Target, a Sel1 repeat protein from Eubacterium cellulosolvens: MQARLNFFDQLKSQGVKVEVPKSEKFDLIDKAARGDVEAAFLLAEGYAKGTRDCEKSPEKARKWAGYAAKRGNEDAQRLLLSLGKGKSHRGR

Starting binder, a nanobody (VHH): QVQLVETGGGLVQPGGSLRLSCTASGFDFDLQFLTWYRQAPGKQRELVAVISPEGEITNYTDSVRGRFTISRDNTKNMVYLQMNSLKPEDTAVYYCNVQLSDSWGQGTQVTVSS

Here is the predicted structure of the unmutated complex.
């Protein structure tokens, strides 16, 4: 049996009421957290540009783009290079 | 490889409070939904609380809503469960989890007994 339930389906099946803000940001977070690599890229782009209900945050953009890039998303690889121009590498 | 370590359990009287902590290592902690589950003797593991990567969204099973608070500190790779107004029915081993993974720690025992 494959694990097909997302967080919200699993919560509902256990009787938990989920009151989730309706936003593109949250939908992408949920999909990305469940392994949707394209959603992780779109979330990263949203943070990079301040779009898709995301606040503009290069740091969060790098984090999500790195996640997607490790999983082969080419758009995320390009985005990560763009965010890294200036060679700002903080070892955290 | 995900490693999960739960701490903070103990014996407490009804009405008391405990704060559970969980550390997770092995990948990008701050990009993940984090959850708390619990398992009472003879019962299946049940979801208690969930928190989104940036903490924007939290949610709880009905039996703990208003009494338990999930929180996270992404700078320390920690997730917490503050448990107030504890009841005997809260007695269980508590586990944290990352993105509903199949990786589990040993859990931390919470016992609420007068």
């Amino acid at each position: 049996m494959q694990a097909r339930l997302n967080f919200f389906d699993q919560l509902k099946s256990q009787g938990v009421k989920v009151e989730v803000p309706k936003s593109e940001k949250f939908d992408l977070i949920d999909k990305a957290a469940r392994g949707d690599v394209e959603a992780a890229f779109l979330l990263a782009e949203g943070y990079a540009k301040g779009t898709r209900d995301c606040e503009k945050s290069p740091e969060k953009a790098r984090k999500w783009a790195g996640y997607a890039a490790k999983r082969g998303n080419e758009d995320a690889q390009r985005l990560l290079l763009s965010l890294g121009k200036g060679k700002s590498h903080r070892g955290r | 490889q995900v490693q999960l370590v739960e701490t903070g359990g103990g014996l407490v009287q009804p009405g008391g409070s405990l704060r559970l902590s969980c550390t997770a290592s092995g990948f990008d902690f701050d990009l993940q939904f984090l959850t708390w589950y619990r398992q009472a003797p003879g019962k299946q593991r049940e979801l208690v609380a969930v928190i989104s990567p940036e903490g924007e969204i939290t949610n709880y099973t009905d039996s703990v809503r208003g009494r338990f608070t999930i929180s996270r500190d992404n700078t320390k790779n920690m997730v917490y469960l503050q448990m107030n107004s504890l009841k005997p029915e809260d007695t269980a081993v508590y586990y944290c989890n990352v993105q509903l993974s199949d990786s589990w720690g040993q859990g931390t025992q919470v016992t609420v007994s007068s």

Residues are numbered sequentially along each chain, not by an antibody scheme. The largely helical site included a hydrophobic patch around target Phe7, Phe8, Phe26 and Ile29, and a stretch where Trp64 and Tyr67 lay among basic residues. The starting nanobody met the patch with Phe33 of CDR1, Ile57 of CDR2 and Leu100 of CDR3, and the stretch with its Asp30, Leu31, Pro53 and Glu54. All structures and binding outcomes were computed, not measured.

The F33K variant was compared with the starting design, and its predicted binding was worse. Binder Phe33 had rested against target Phe7, Phe26, Ile29, Asp30 and Ala33. The variant could not be placed reliably, so its contacts were unknown, but a charged side chain plausibly suited this mostly nonpolar pocket poorly.

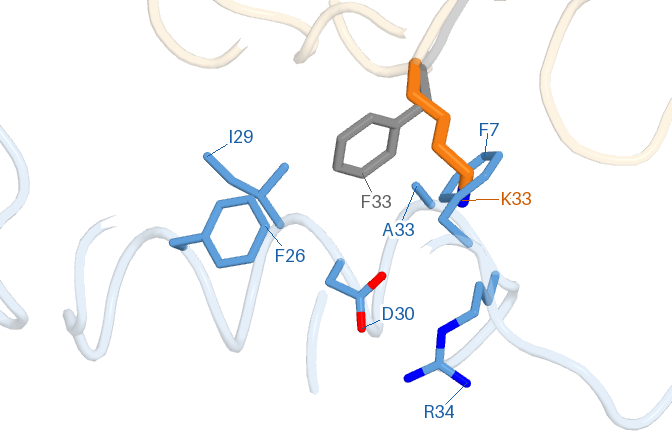
F33K laid onto the earlier design's pose near target Phe7, Phe26 and Ile29, with the old side chain gray, the new one orange and target residues blue. These views use one predicted model apiece and draw its polar contacts as dashes; the discussion ignores those that don't recur across predictions.

Against the starting design, L31F+L100Y won on predicted binding. In CDR1, Phe31 kept the leucine's contacts with target Lys63, Trp64 and Tyr67. In CDR3, Tyr100 still lay against target Phe7, but also hydrogen-bonded to its backbone and reached Gln10 and Arg34. Either ring could have helped by covering more surface, and both were carried forward.

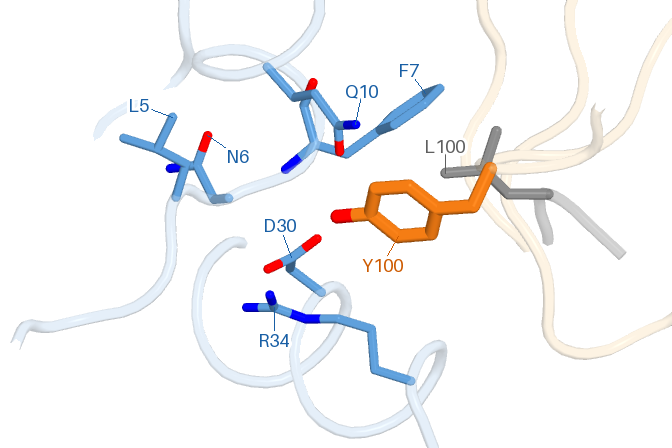
L100Y beside target Phe7, Gln10 and Arg34.

With N59S+Y100W, affinity was expected to stay about level. Ser59 in CDR2 only grazed target Val18, against which the asparagine had packed. Trp100 retained target Arg34 but gave up Phe7 and Gln10. Small gains at binder Phe33 and Ile57 may have offset these losses, and the pair was not adopted.

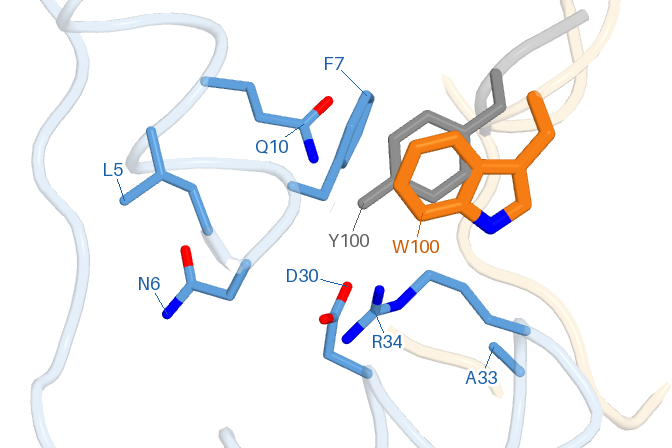
Y100W beside target Phe7, Gln10 and Arg34.

D30G+V50I was judged to bind better in the model than the best design so far. Binder Asp30 had leaned on target Lys63, whereas Gly30 hydrogen-bonded to it through the backbone. In CDR2, Ile50 touched target Leu11 where the valine had touched Phe7 and Phe8. A more adaptable loop or a fuller hydrophobic contact might explain the gain, and both replacements were kept.

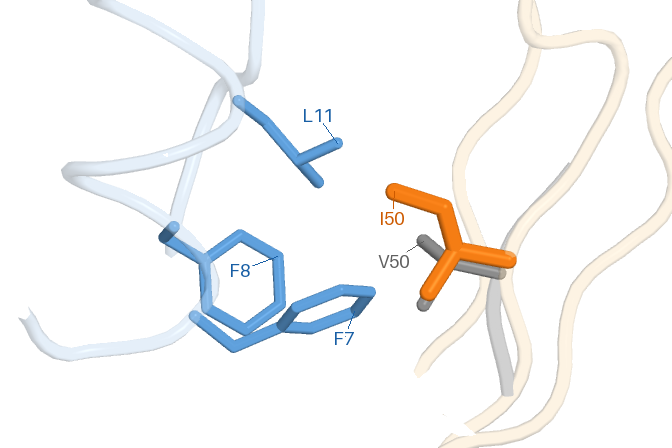
V50I beside target Phe7, Phe8 and Leu11.

F31W+Y100K lost to the best design so far on predicted binding. Trp31 held target Trp64 and Tyr67 but not Lys63, and the hydrogen bond from binder Gly30 disappeared. Lys100 left target Phe7 and touched only Arg34, a residue of like charge. Either the larger ring or the added charge could have been responsible.

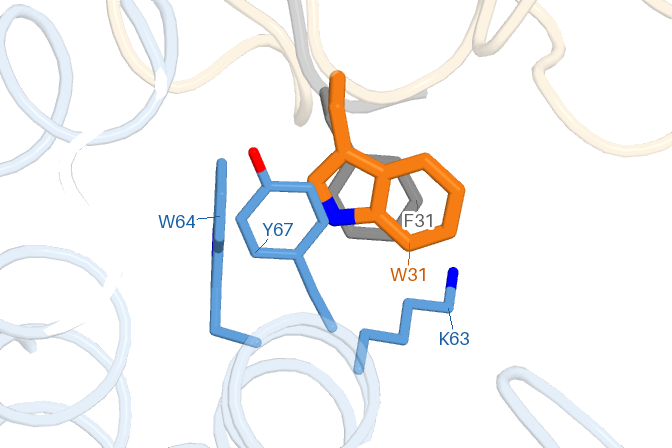
F31W beside target Lys63, Trp64 and Tyr67.

With N59H, affinity was predicted to increase. In the current model, binder Asn59 had touched target Val18 and hydrogen-bonded to the backbone of Glu19. His59 gave up that bond but contacted both Phe8 and Val18, suggesting that a flat ring served this nonpolar edge better than an amide. This became the best design so far.

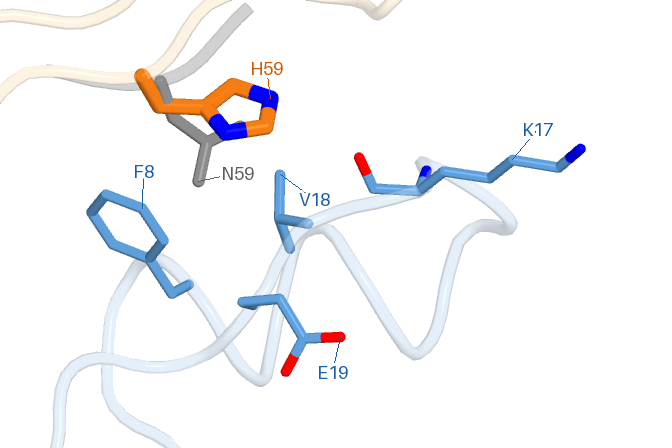
N59H beside target Phe8, Val18 and Glu19.

The P53V+Y100R variant was judged far worse in computed binding. Val53 in CDR2 preserved the proline's contacts with target Ile29 and Trp64, although it may have altered the loop's shape. Arg100 exchanged the tyrosine's contacts with target Phe7, Gln10 and Arg34 for a hydrogen bond to the backbone of Ala33. A positive charge near Arg34 was again a possible liability, but was not tested alone.

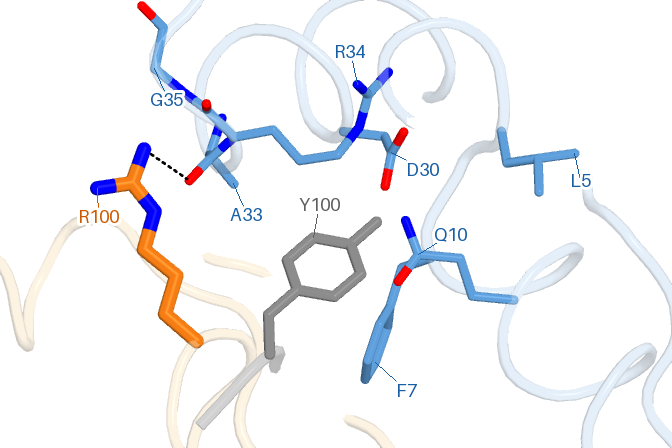
Y100R beside target Phe7, Ala33 and Arg34.

Against the best design so far, Q32L lost on predicted binding. Gln32 in CDR1 had hydrogen-bonded to the backbone of target Ala33, whereas leucine could only rest against that residue. The exposed backbone there apparently favored a polar partner.

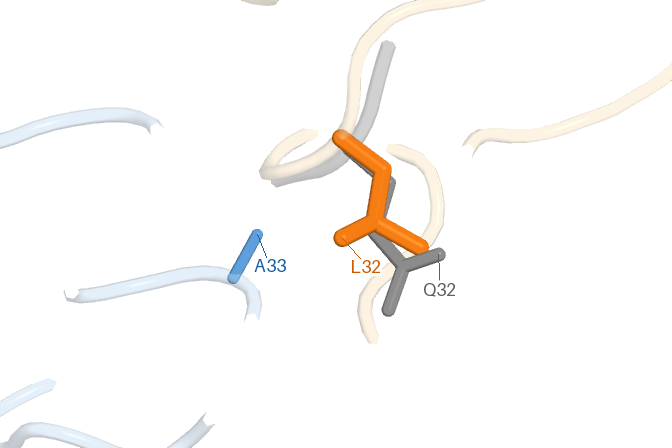
Q32L beside target Ala33.

With G30Y+F33M, affinity was expected to fall sharply. Tyr30 lay against target Lys63 without the glycine's backbone hydrogen bond, and binder Phe31 lost touch with that lysine. Met33 retained most of the phenylalanine's partners but not target Phe8. Crowding at position 30 and poorer filling at 33 were both plausible causes.

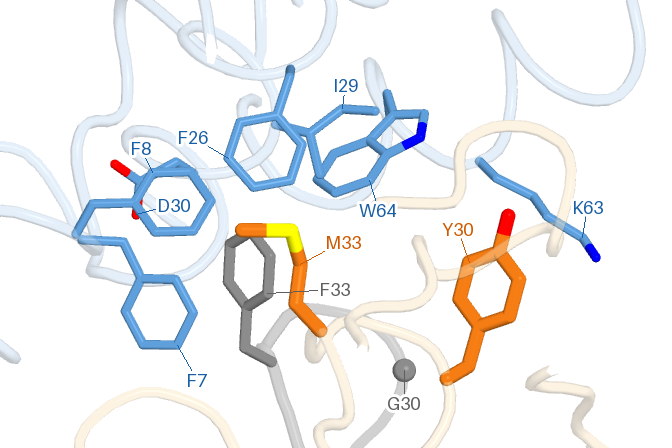
F33M and G30Y among target Phe7, Phe8, Phe26, Ile29 and Lys63.

The I50V+Y100L variant, which restored two starting residues, was judged to bind worse in the model. Val50 touched target Phe7 and Phe8, just as the isoleucine had in the current structure. Leu100 contacted target Phe7, Gln10 and Leu11, but lacked the tyrosine's hydrogen bond and its reach to Arg34. The contacts pointed toward position 100 without excluding position 50.

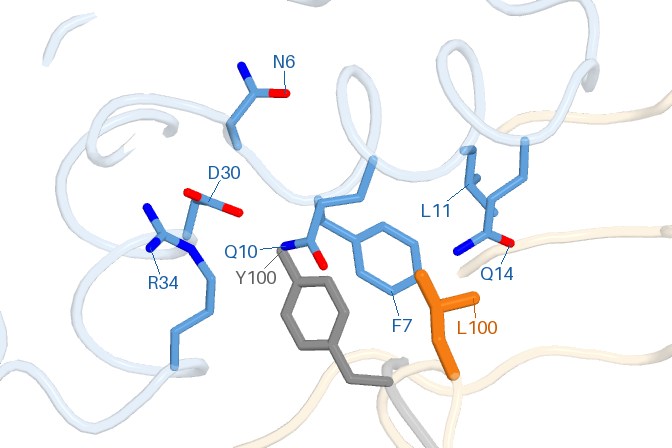
Y100L beside target Phe7, Gln10, Leu11 and Arg34.

E56W lost heavily to the best design so far on predicted binding. Glu56 in CDR2 had formed salt bridges with target Lys25 and Lys60 and a hydrogen bond with Tyr47. Tryptophan merely lay against Lys25, and binder Glu54 also lost its salt bridge with target Lys63. This basic region evidently favored a carboxylate over aromatic bulk.

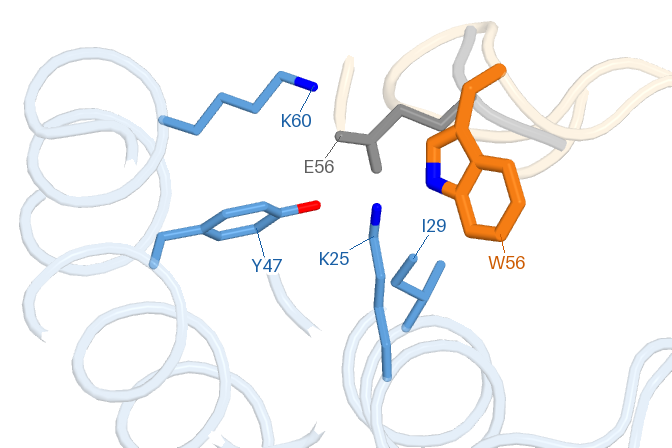
E56W beside target Lys25, Tyr47 and Lys60.

With Y100L alone, affinity was predicted to decrease. As before, leucine gained target Leu11 but forfeited Arg34 and the hydrogen bond to the backbone of Phe7. This isolated the advantage of tyrosine over leucine, which probably came from its combination of reach and polarity.

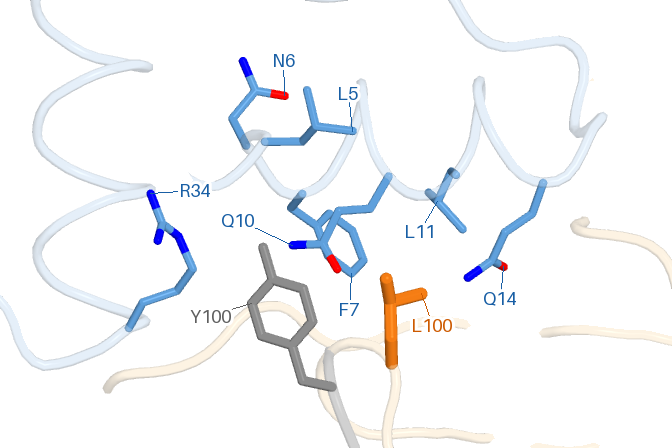
Y100L beside target Phe7, Leu11 and Arg34.

The D28E+Y100Q variant was judged about equivalent in computed binding and was not adopted. In CDR1, Glu28 kept the aspartate's salt bridge with target Arg71 and added one with Lys70. Gln100 retained only the packing against target Phe7. A gain may have canceled a loss, or a neutral polar residue may simply have been tolerated at position 100.

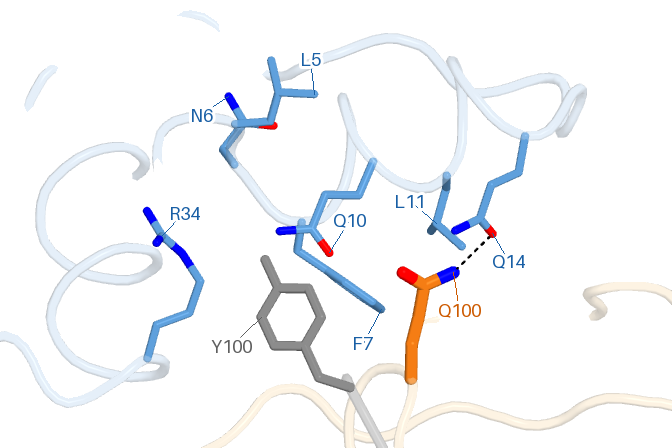
Y100Q beside target Phe7, Gln10 and Arg34.

Against the best design so far, F33L+Q99R fell far behind on predicted binding. Leu33 kept target Phe26 and Ile29 but no longer reached Phe7, Phe8 or Asp30. In CDR3, Arg99 touched target Phe7 as the glutamine had and formed a salt bridge with target Asp30, but sat close to the like charge of Arg34. Binder Tyr100 also left Phe7. An underfilled pocket, repulsion or both could account for the decline.

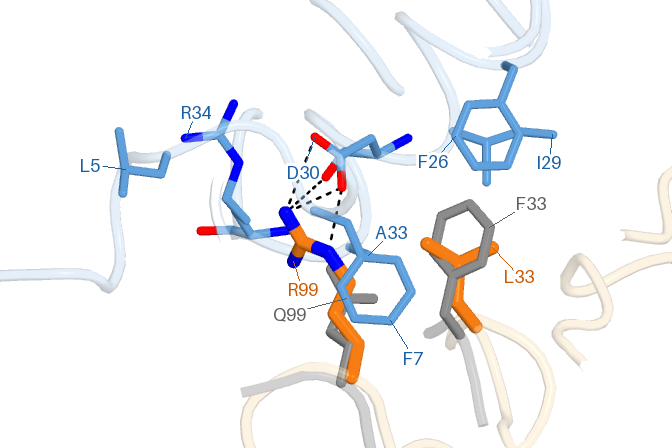
F33L and Q99R among target Phe7, Phe26, Ile29, Asp30 and Arg34.

With G30R, affinity was expected to drop steeply. The backbone hydrogen bond to target Lys63 survived, but binder Glu56 lost target Tyr47 and Lys60, and binder Tyr100 lost its bond to Phe7. A long cation beside a lysine, or the loss of glycine's flexibility, may have shifted the whole binder.

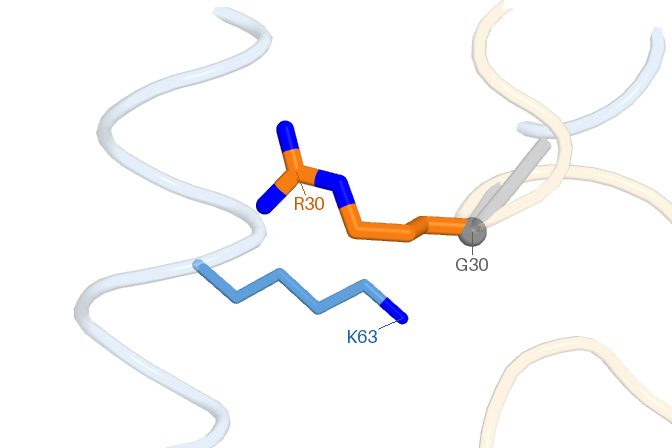
G30R beside target Lys63.

The E54D+Q99D variant was judged worse in predicted binding. Asp54 in CDR2 reproduced the glutamate's interactions with target Lys60, Lys63 and Trp64, and Asp99 still touched target Phe7. These contacts did not explain the result, although elsewhere binder Glu56 lost its salt bridge with target Lys25 and binder Ile50 left Phe8.

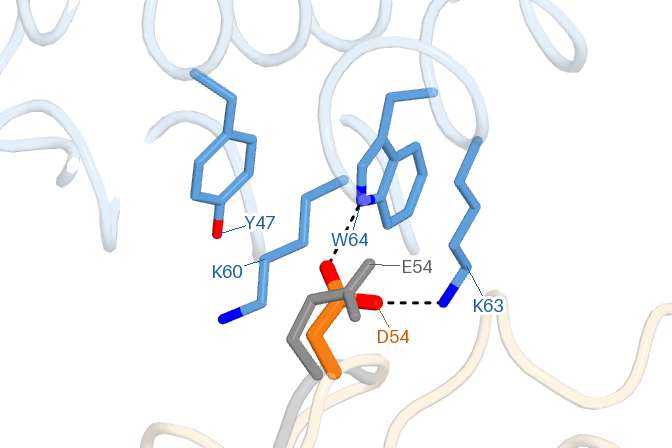
E54D beside target Lys60, Lys63 and Trp64.

I50F+Y100W lost by a wide margin on computed binding. Phe50 kept target Phe7 but traded Phe8 for Leu11 and Val18, and binder Phe33 and His59 also lost Phe8. Trp100 gave up the tyrosine's contacts and merely brushed target Gln10. Since Y100W had appeared earlier in a neutral pair, crowding by Phe50 was the likelier cause, though the backgrounds differed.

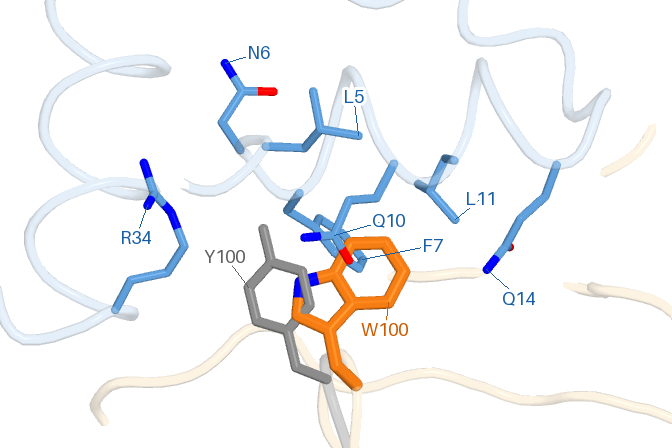
Y100W beside target Phe7, Gln10 and Arg34.

With Q99A, affinity was predicted to increase, and the replacement was kept. Ala99 maintained the glutamine's contact with target Phe7, while neighboring Tyr100 gained a hydrogen bond to target Asp30. The smaller side chain may have let the tyrosine settle more favorably.

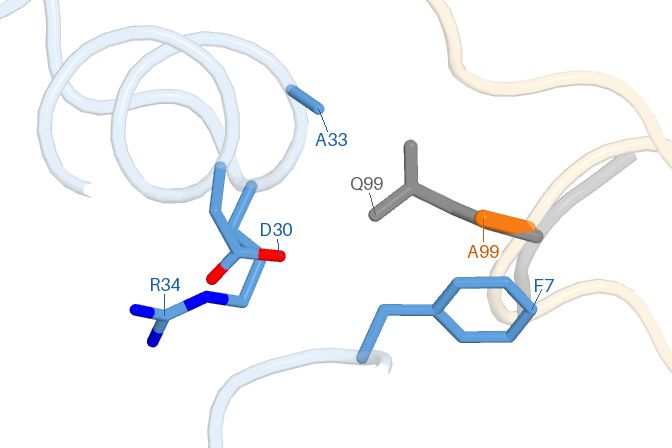
Q99A beside target Phe7, Asp30 and Arg34.

The best design overall carried D30G+L31F+V50I+N59H+Q99A+L100Y. It had a confidently modelled interface and was predicted to bind far better than the starting nanobody.

Final sequence: QVQLVETGGGLVQPGGSLRLSCTASGFDFGFQFLTWYRQAPGKQRELVAIISPEGEITHYTDSVRGRFTISRDNTKNMVYLQMNSLKPEDTAVYYCNVAYSDSWGQGTQVTVSS

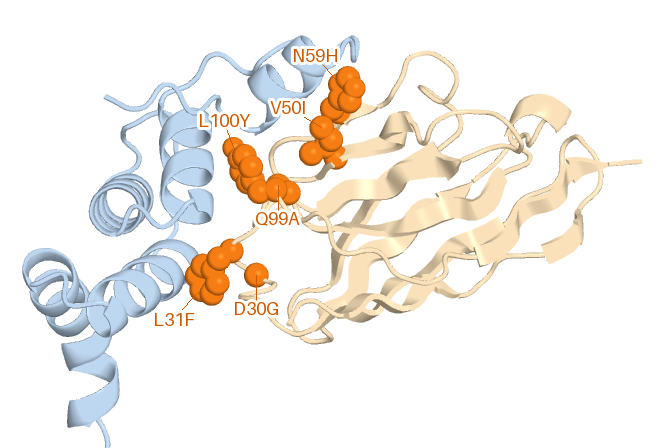
The final complex, with the target pale blue, the binder pale orange and the side chains that differ from the start as orange spheres.

The predictions favored a binder that fitted the patch around target Phe7, Phe8, Phe26 and Ile29 closely without overfilling it. That meant phenylalanine at binder position 33, where every design carrying an alternative did worse, a histidine ring at 59 and a small residue at 99. Tyrosine at 100 combined packing with hydrogen bonds, although tryptophan and glutamine each appeared in a neutral pair. Isoleucine at 50, and phenylalanine at 31 against target Trp64 and Tyr67, were supported only by paired replacements.

Around this core, the predictions favored glutamine at binder position 32 for the backbone of target Ala33, glycine at 30 beside target Lys63, and acidic residues facing the target's lysines and Arg71. The evidence was clearest for binder Glu56 and less direct for Glu54 and Asp28. They disfavored removing the polar groups at 32 and 56 or placing a large side chain at 30. With less certainty, they also argued against a bulky ring at 50 and positive charge at 99 or 100, near target Arg34.